# Editing a minibinder against a Mucilaginibacter ferredoxin-type protein

The starting design was a 71-residue helical minibinder that laid its first two helices and the following loop against a 2Fe-2S ferredoxin-type domain-containing protein from Mucilaginibacter. Nothing was measured in a lab: every structure and outcome here was a computed prediction.

Target sequence: MHSERKIEFKAYDTDGDWRIVEASADARLSLMDILRSNGFDIKGVCGGLALCGTCIVKVISGTGELAPPNDDEAAMLEMLPDAGTGSRLACQLPLSLSMNEMVFGLQNYE

Starting design: SILRKLYRFYRRKARASNDHPRLKVAIIAVLERWAHNKKYRKKRKRFREVIKEIEKANSNRELVRVLAKFA

The predicted pose of the binder on its target:
Amino acid sequence: MHSERKIEFKAYDTDGDWRIVEASADARLSLMDILRSNGFDIKGVCGGLALCGTCIVKVISGTGELAPPNDDEAAMLEMLPDAGTGSRLACQLPLSLSMNEMVFGLQNYE
Amino acid sequence: SILRKLYRFYRRKARASNDHPRLKVAIIAVLERWAHNKKYRKKRKRFREVIKEIEKANSNRELVRVLAKFA
């Protein structure tokens, strides 16, 4: 039994390869931060402020465990032509224990 | 109009921040995504025209002015 807030989730990269990602939920990091630190092809060019949508991901499994998007995230998603059901901005998803065993897909995965 | 939505979104963001290089990169990223999407095939030239003008901007005020021009 670990006292740390450890999670594992699955993520598909833009080339269609997938990996299991281990992270700590107590680091106050976002899903974007963890994916970037693990070498995923996620741009996040605006620095995580919901300004650009380059951190868009699809929640393939576990959508109901996430808080709904706030107005800024929702407005950006509405402007992205490839956003649909399950689309979120990874920079707006703080790591939490609810992400354990979730599945995410980055843009252009196959 | 999608360009009007873009203008309104970034006008609000420009009021909250003085970081025009970050806003510029963000605006270009959205416009490039639109220009490469089949949904906007007929508007691709228009979006690229906006990008050229955005690239020349050197302040939040100039960025918003360009977006307003095309909105």

On binder helix 1, Phe9 covered the target's Ala75, Met76 and Met79, while Arg12 and Lys13 paired with target Asp72. Helix 2 crossed the target loop bearing Cys46, Leu51 and Cys52, then reached target Pro81 and Asp82. Each step was made on the best design so far, the baseline, and compared with it.

## Step 1: phenylalanine 9 to glutamate, valine 25 to leucine

With glutamate in helix 1 and leucine in helix 2, the design was predicted to bind worse and was dropped. Glu9 kept target Met79 but lost Ala75 and Met76, while Leu25 met target Val45 as valine had. Placing a charge on a hydrophobic patch was the likelier cause, though binder Lys13 also lost its salt bridge.

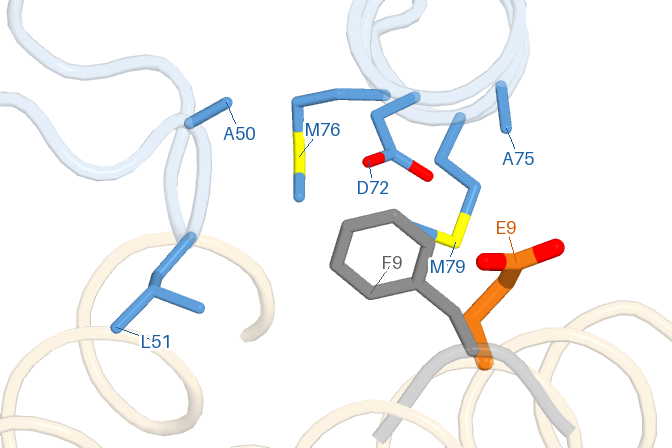
Phenylalanine 9 (gray) to glutamate (orange), with target residues including Ala75, Met76 and Met79 in blue. Here and below, any dashes link polar atoms that lie close in one sampled model; a bond that most other predictions lack is treated as absent in the text.

## Step 2: arginine 22 to leucine, tryptophan 34 to asparagine

Predicted affinity rose with these helix 2 edits, and both entered the baseline. Leu22 gave up arginine's hydrogen bond to the target's Cys46 backbone and its contact with Leu49, but still rested on Cys46 and Leu51. Asn34 preserved tryptophan's hydrogen bond to the target's Met79 backbone and its contact with Pro81. Leucine may have suited the nonpolar loop, but no new contact explained the gain.

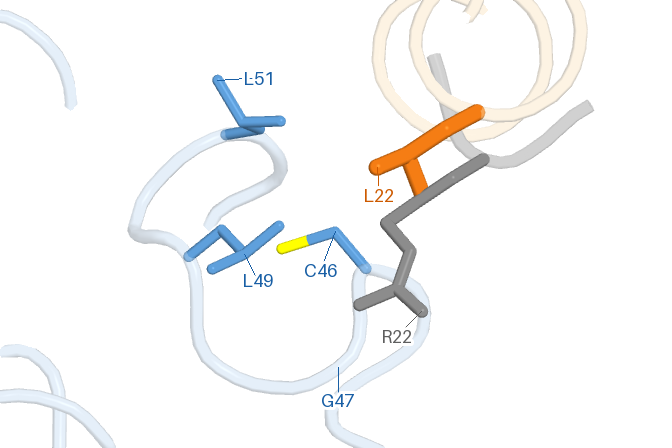
Arginine 22 to leucine, beside target Cys46, Leu49 and Leu51.

## Step 3: isoleucine 2 to valine, alanine 29 to glutamine

Valine early in helix 1 and glutamine in helix 2 were predicted to be harmless, and the baseline stood. The shorter Val2 only grazed target Met79. Gln29 reached target Val45 and Thr54, but binder Val25 lost Val45, so gains and losses may have cancelled.

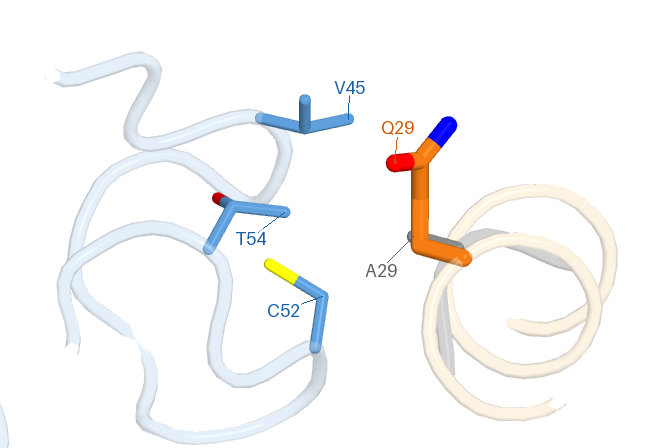
Alanine 29 to glutamine, with target Val45, Cys52 and Thr54.

## Step 4: arginine 12 to aspartate, alanine 26 to valine

Predicted affinity fell sharply with this pair, and neither edit was kept. Asp12 lost the salt bridge to target Asp72 and may have been repelled by it. Val26 added a contact with target Cys46, but binder Leu22 and Leu23 both left target Leu51, suggesting that the branched side chain wedged helix 2 away from the loop.

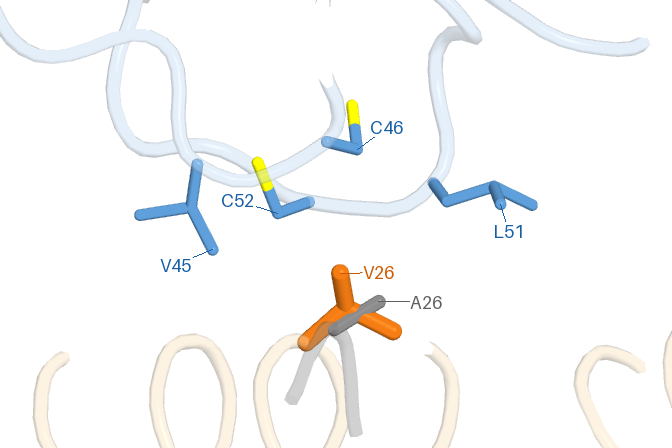
Alanine 26 to valine, near target Cys46, Leu51 and Cys52.

## Step 5: lysine 5 to phenylalanine, tyrosine 10 to lysine

These helix 1 edits were expected to reduce affinity greatly and were discarded. In the baseline, Lys5 lay against target Met79 and Tyr10 hydrogen-bonded to the target's Leu51 backbone. The edited binder could not be placed reliably, so its contacts offered no explanation.

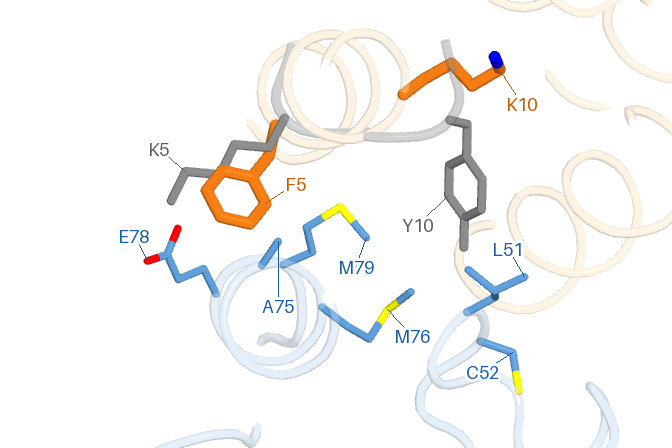
Lysine 5 to phenylalanine and tyrosine 10 to lysine, with target Leu51, Met76 and Met79.

## Step 6: alanine 16 to valine, asparagine 37 to histidine

Valine in helix 1 and histidine in the loop left predicted affinity about level, so the baseline remained. Position 16 had no lasting target contact in either form, and His37 leaned on target Pro81 just as asparagine had.

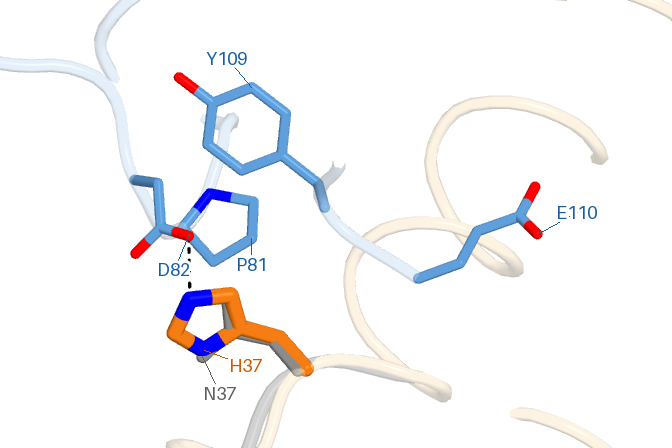
Asparagine 37 to histidine, beside target Pro81, Asp82 and Tyr109.

## Step 7: isoleucine 2 to leucine, histidine 36 to lysine

The design with both edits was predicted to bind about as well and was not adopted. Leu2 maintained the hydrophobic contact with target Met79. At the end of helix 2, Lys36 lost histidine's contact with target Tyr109, and binder Arg33 left it too, suggesting that this tyrosine contributed little.

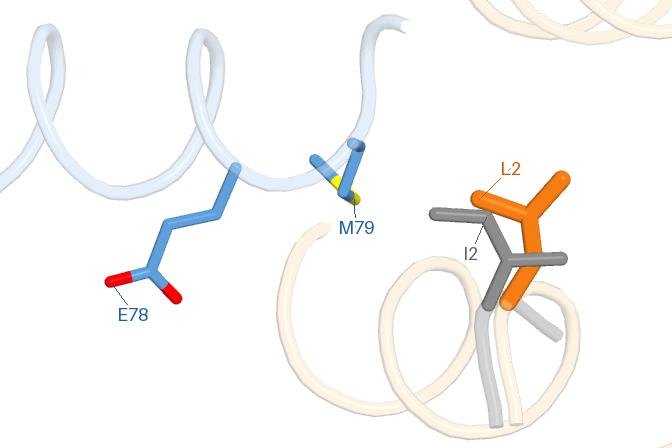
Isoleucine 2 to leucine, with target Glu78 and Met79.

## Step 8: isoleucine 2 to aspartate, asparagine 37 to tyrosine

Predicted affinity hardly moved with this pair, and the baseline held. Asp2 let go of target Met79. The larger Tyr37 extended from target Pro81 to Asp82 and Tyr109, while binder Tyr40 lost Pro81 and binder Tyr10 gained packing against target Leu51. Position 2 looked dispensable, though the new contacts could have masked a cost.

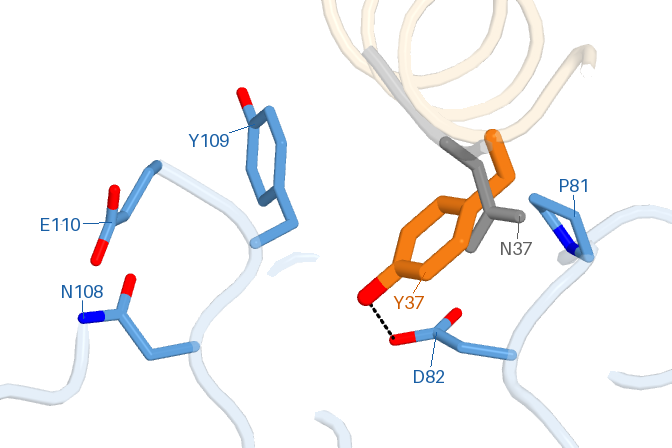
Asparagine 37 to tyrosine, near target Pro81, Asp82 and Tyr109.

## Step 9: arginine 12 to glutamine, histidine 36 to arginine

Together these edits were predicted to be harmless, but neither was carried forward. Gln12 lost the salt bridge to target Asp72, and Arg36 only brushed target Tyr109. That bridge therefore seemed optional, which pointed to the added negative charge or to Val26 as the trouble in step 4.

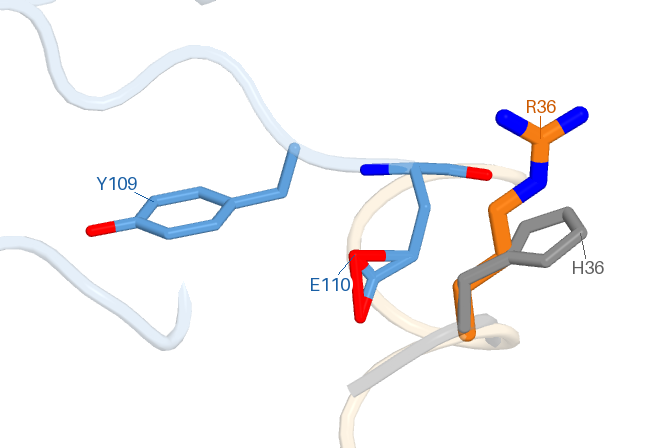
Histidine 36 to arginine, with target Tyr109 and Glu110.

## Step 10: arginine 33 to leucine, asparagine 34 to leucine

Two leucines late in helix 2 were predicted to be harmful and were set aside. Leu33 kept target Tyr109 but lost Pro81 and the salt bridge to Asp82. Leu34 still touched target Pro81, but its side chain could not hydrogen-bond to the Met79 backbone. A new hydrogen bond from binder Asn37 to target Asp82 apparently did not cover these losses.

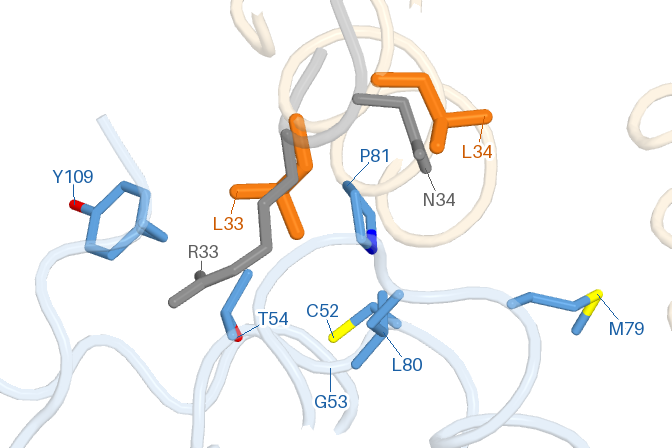
Arginine 33 and asparagine 34 to leucine, with target Met79, Pro81 and Tyr109.

## Step 11: isoleucine 2 to tryptophan, lysine 13 to alanine

Predicted affinity decreased with these helix 1 edits, leaving the baseline in place. Trp2 stayed against target Met79 and added a hydrogen bond to its backbone. Ala13 lost the salt bridge to target Asp72 and scarcely reached Leu51, which binder Leu22 also left. Removing lysine, which offered both a charge and a nonpolar stem, was the more plausible cause.

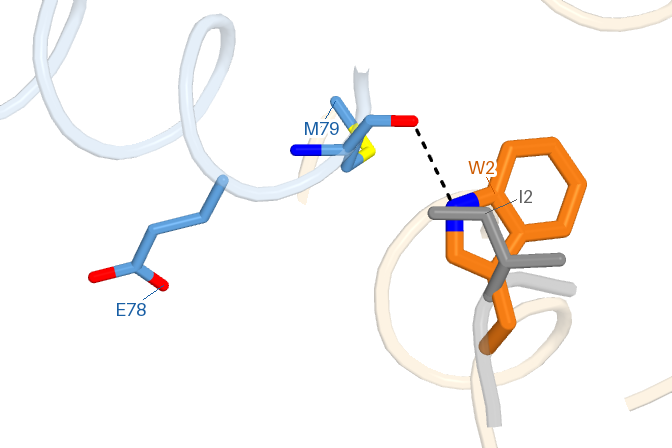
Isoleucine 2 to tryptophan, beside target Glu78 and Met79.

## Step 12: phenylalanine 9 to serine, leucine 22 to aspartate

With one polar replacement in each contacting helix, the design was predicted to bind far worse and was dropped. Ser9 retained target Met79 but lost the ring's contacts with Leu51, Ala75 and Met76. Asp22 merely skimmed the target loop around Cys46 and no longer met Leu51. Both edits removed hydrophobic packing, and either could have driven the decline.

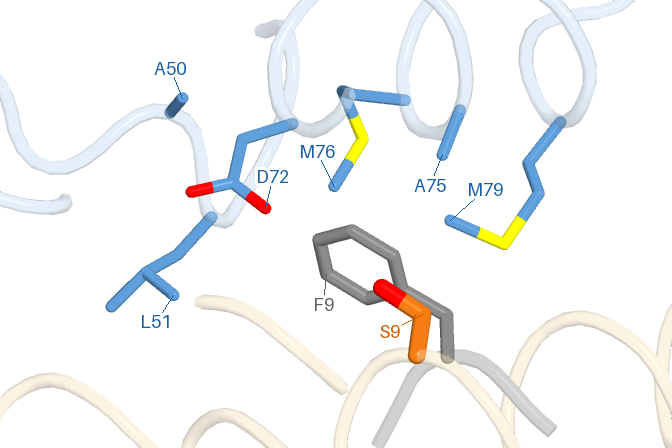
Phenylalanine 9 to serine, with target Leu51, Ala75, Met76 and Met79.

## Step 13: isoleucine 2 to alanine, lysine 13 to glutamate

This helix 1 pair was predicted to be very harmful and was not kept. Ala2 lost target Met79, a loss tolerated in step 8. Glu13 still touched target Leu51 but put a negative charge beside Asp72. Turning attraction into repulsion would explain a steeper drop than with alanine in step 11.

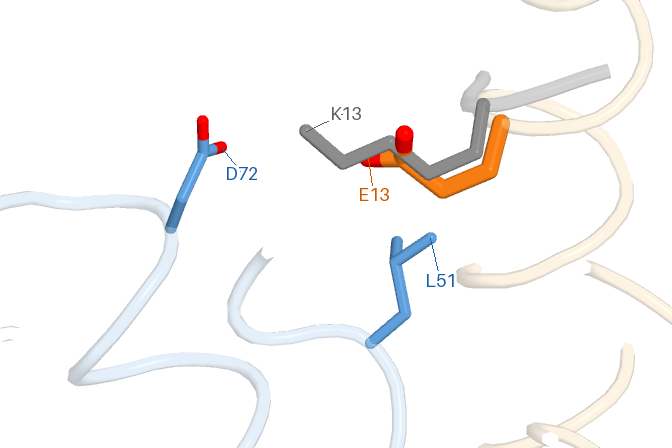
Lysine 13 to glutamate, next to target Leu51 and Asp72.

## Step 14: lysine 5 to tyrosine, arginine 33 to leucine

Predicted affinity fell steeply when both basic residues were replaced, so the baseline stayed. Tyr5 lay on target Met79 as lysine had. Leu33 again lost the salt bridge to target Asp82, this time shifting to Gly53 and Thr54. That loss was shared with step 10, but the contacts did not clearly explain the larger fall. Less positive charge facing an acidic target may have contributed.

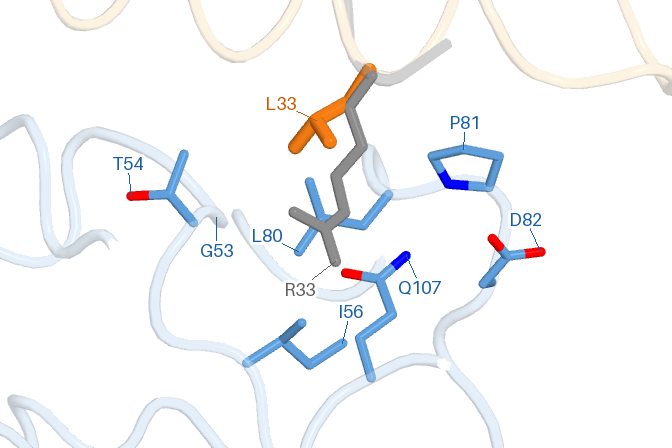
Arginine 33 to leucine, with target Gly53, Thr54, Pro81 and Asp82.

## Step 15: leucine 6 to methionine, alanine 26 to serine

Methionine in helix 1 and serine in helix 2 were together expected to enhance affinity, and both joined the baseline. Met6 touched target Met79 as leucine had, and Ser26 kept alanine's place on target Leu51 and Cys52. Flexible methionine or compact serine may have improved the fit, but the unchanged contacts singled out neither.

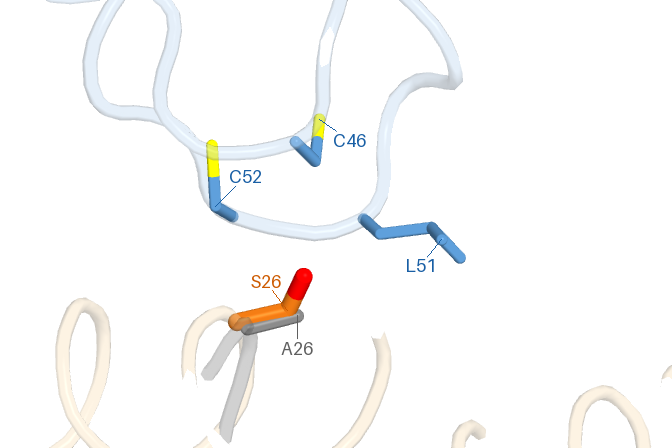
Alanine 26 to serine, beside target Cys46, Leu51 and Cys52.

## Step 16: asparagine 37 to histidine, valine 50 to methionine

These edits to the binder's loop and helix 3 were predicted to be neutral and were not adopted. His37 again matched asparagine's contact with target Pro81, and binder position 50 made no consistent target contact with either side chain.

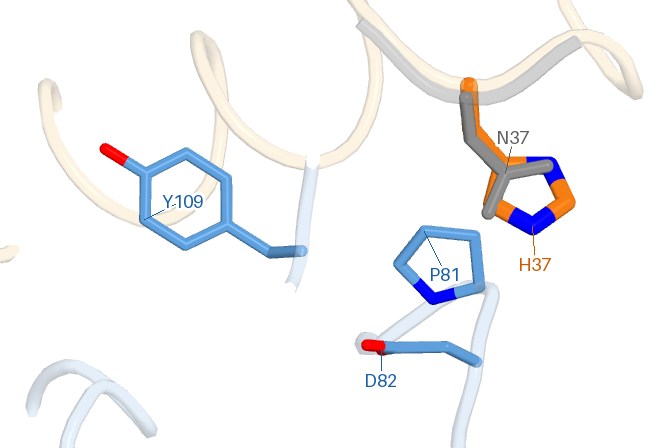
Asparagine 37 to histidine, with target Pro81, Asp82 and Tyr109.

## Step 17: leucine 22 to threonine, lysine 39 to tyrosine

Threonine in helix 2 and tyrosine in the loop left predicted affinity much the same, and the baseline stood. Thr22 kept target Cys46 but lost Leu51, while Tyr39 gave up lysine's hydrogen bond to the target's Pro81 backbone. Neither contact appeared essential.

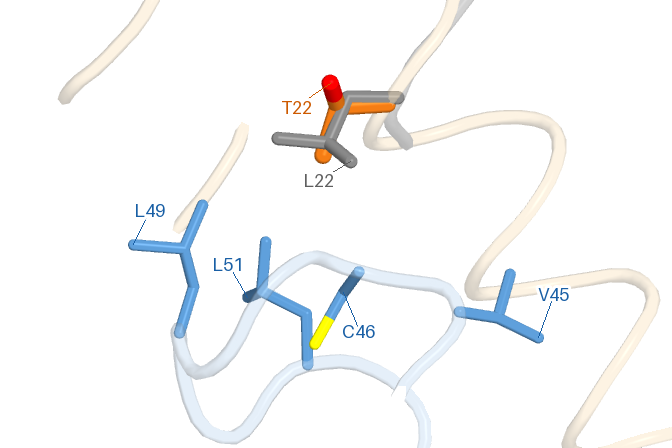
Leucine 22 to threonine, near target Val45, Cys46, Leu49 and Leu51.

## The final design and what the predictions favored

The best design came from step 15. It carried leucine 6 to methionine, arginine 22 to leucine, alanine 26 to serine and tryptophan 34 to asparagine. It was predicted to bind better than the start, with a confidently modelled interface.

Final design: SILRKMYRFYRRKARASNDHPLLKVSIIAVLERNAHNKKYRKKRKRFREVIKEIEKANSNRELVRVLAKFA

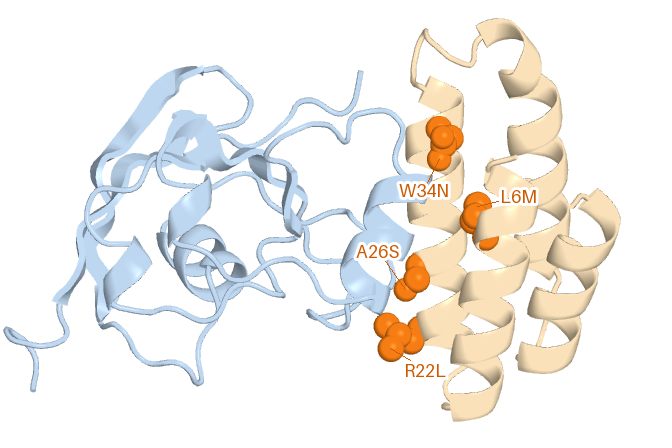
The final complex, with the target in pale blue, the binder in pale orange and the side chains that differ from the start as orange spheres.

Because edits came in pairs, each position's preference was an inference. The predictions favored hydrophobic cover for the target's Leu51, Ala75, Met76 and Met79, supplied by a large nonpolar residue such as binder Phe9 and supported by Met6, Leu23 and Val30. Against the target's cysteine-bearing loop, they favored uncharged leucine or threonine at binder position 22 and small serine or alanine at 26.

Around that core, they favored positive partners for the target's aspartates: binder Lys13 for Asp72 and binder Arg33 for Asp82. Hydrogen-bond donors at binder positions 10 and 34, facing the target's Leu51 and Met79 backbones, also seemed worth retaining. Binder positions 2, 16, 29, 36, 37, 39 and 50 tolerated change, and 12 accepted glutamine. The binder features to avoid, on these predictions, were acidic residues at 9, 12, 13 or 22, small residues at 9 or 13, aromatics at 5, branching at 26, and leucine in place of the polar side chains at 33 and 34.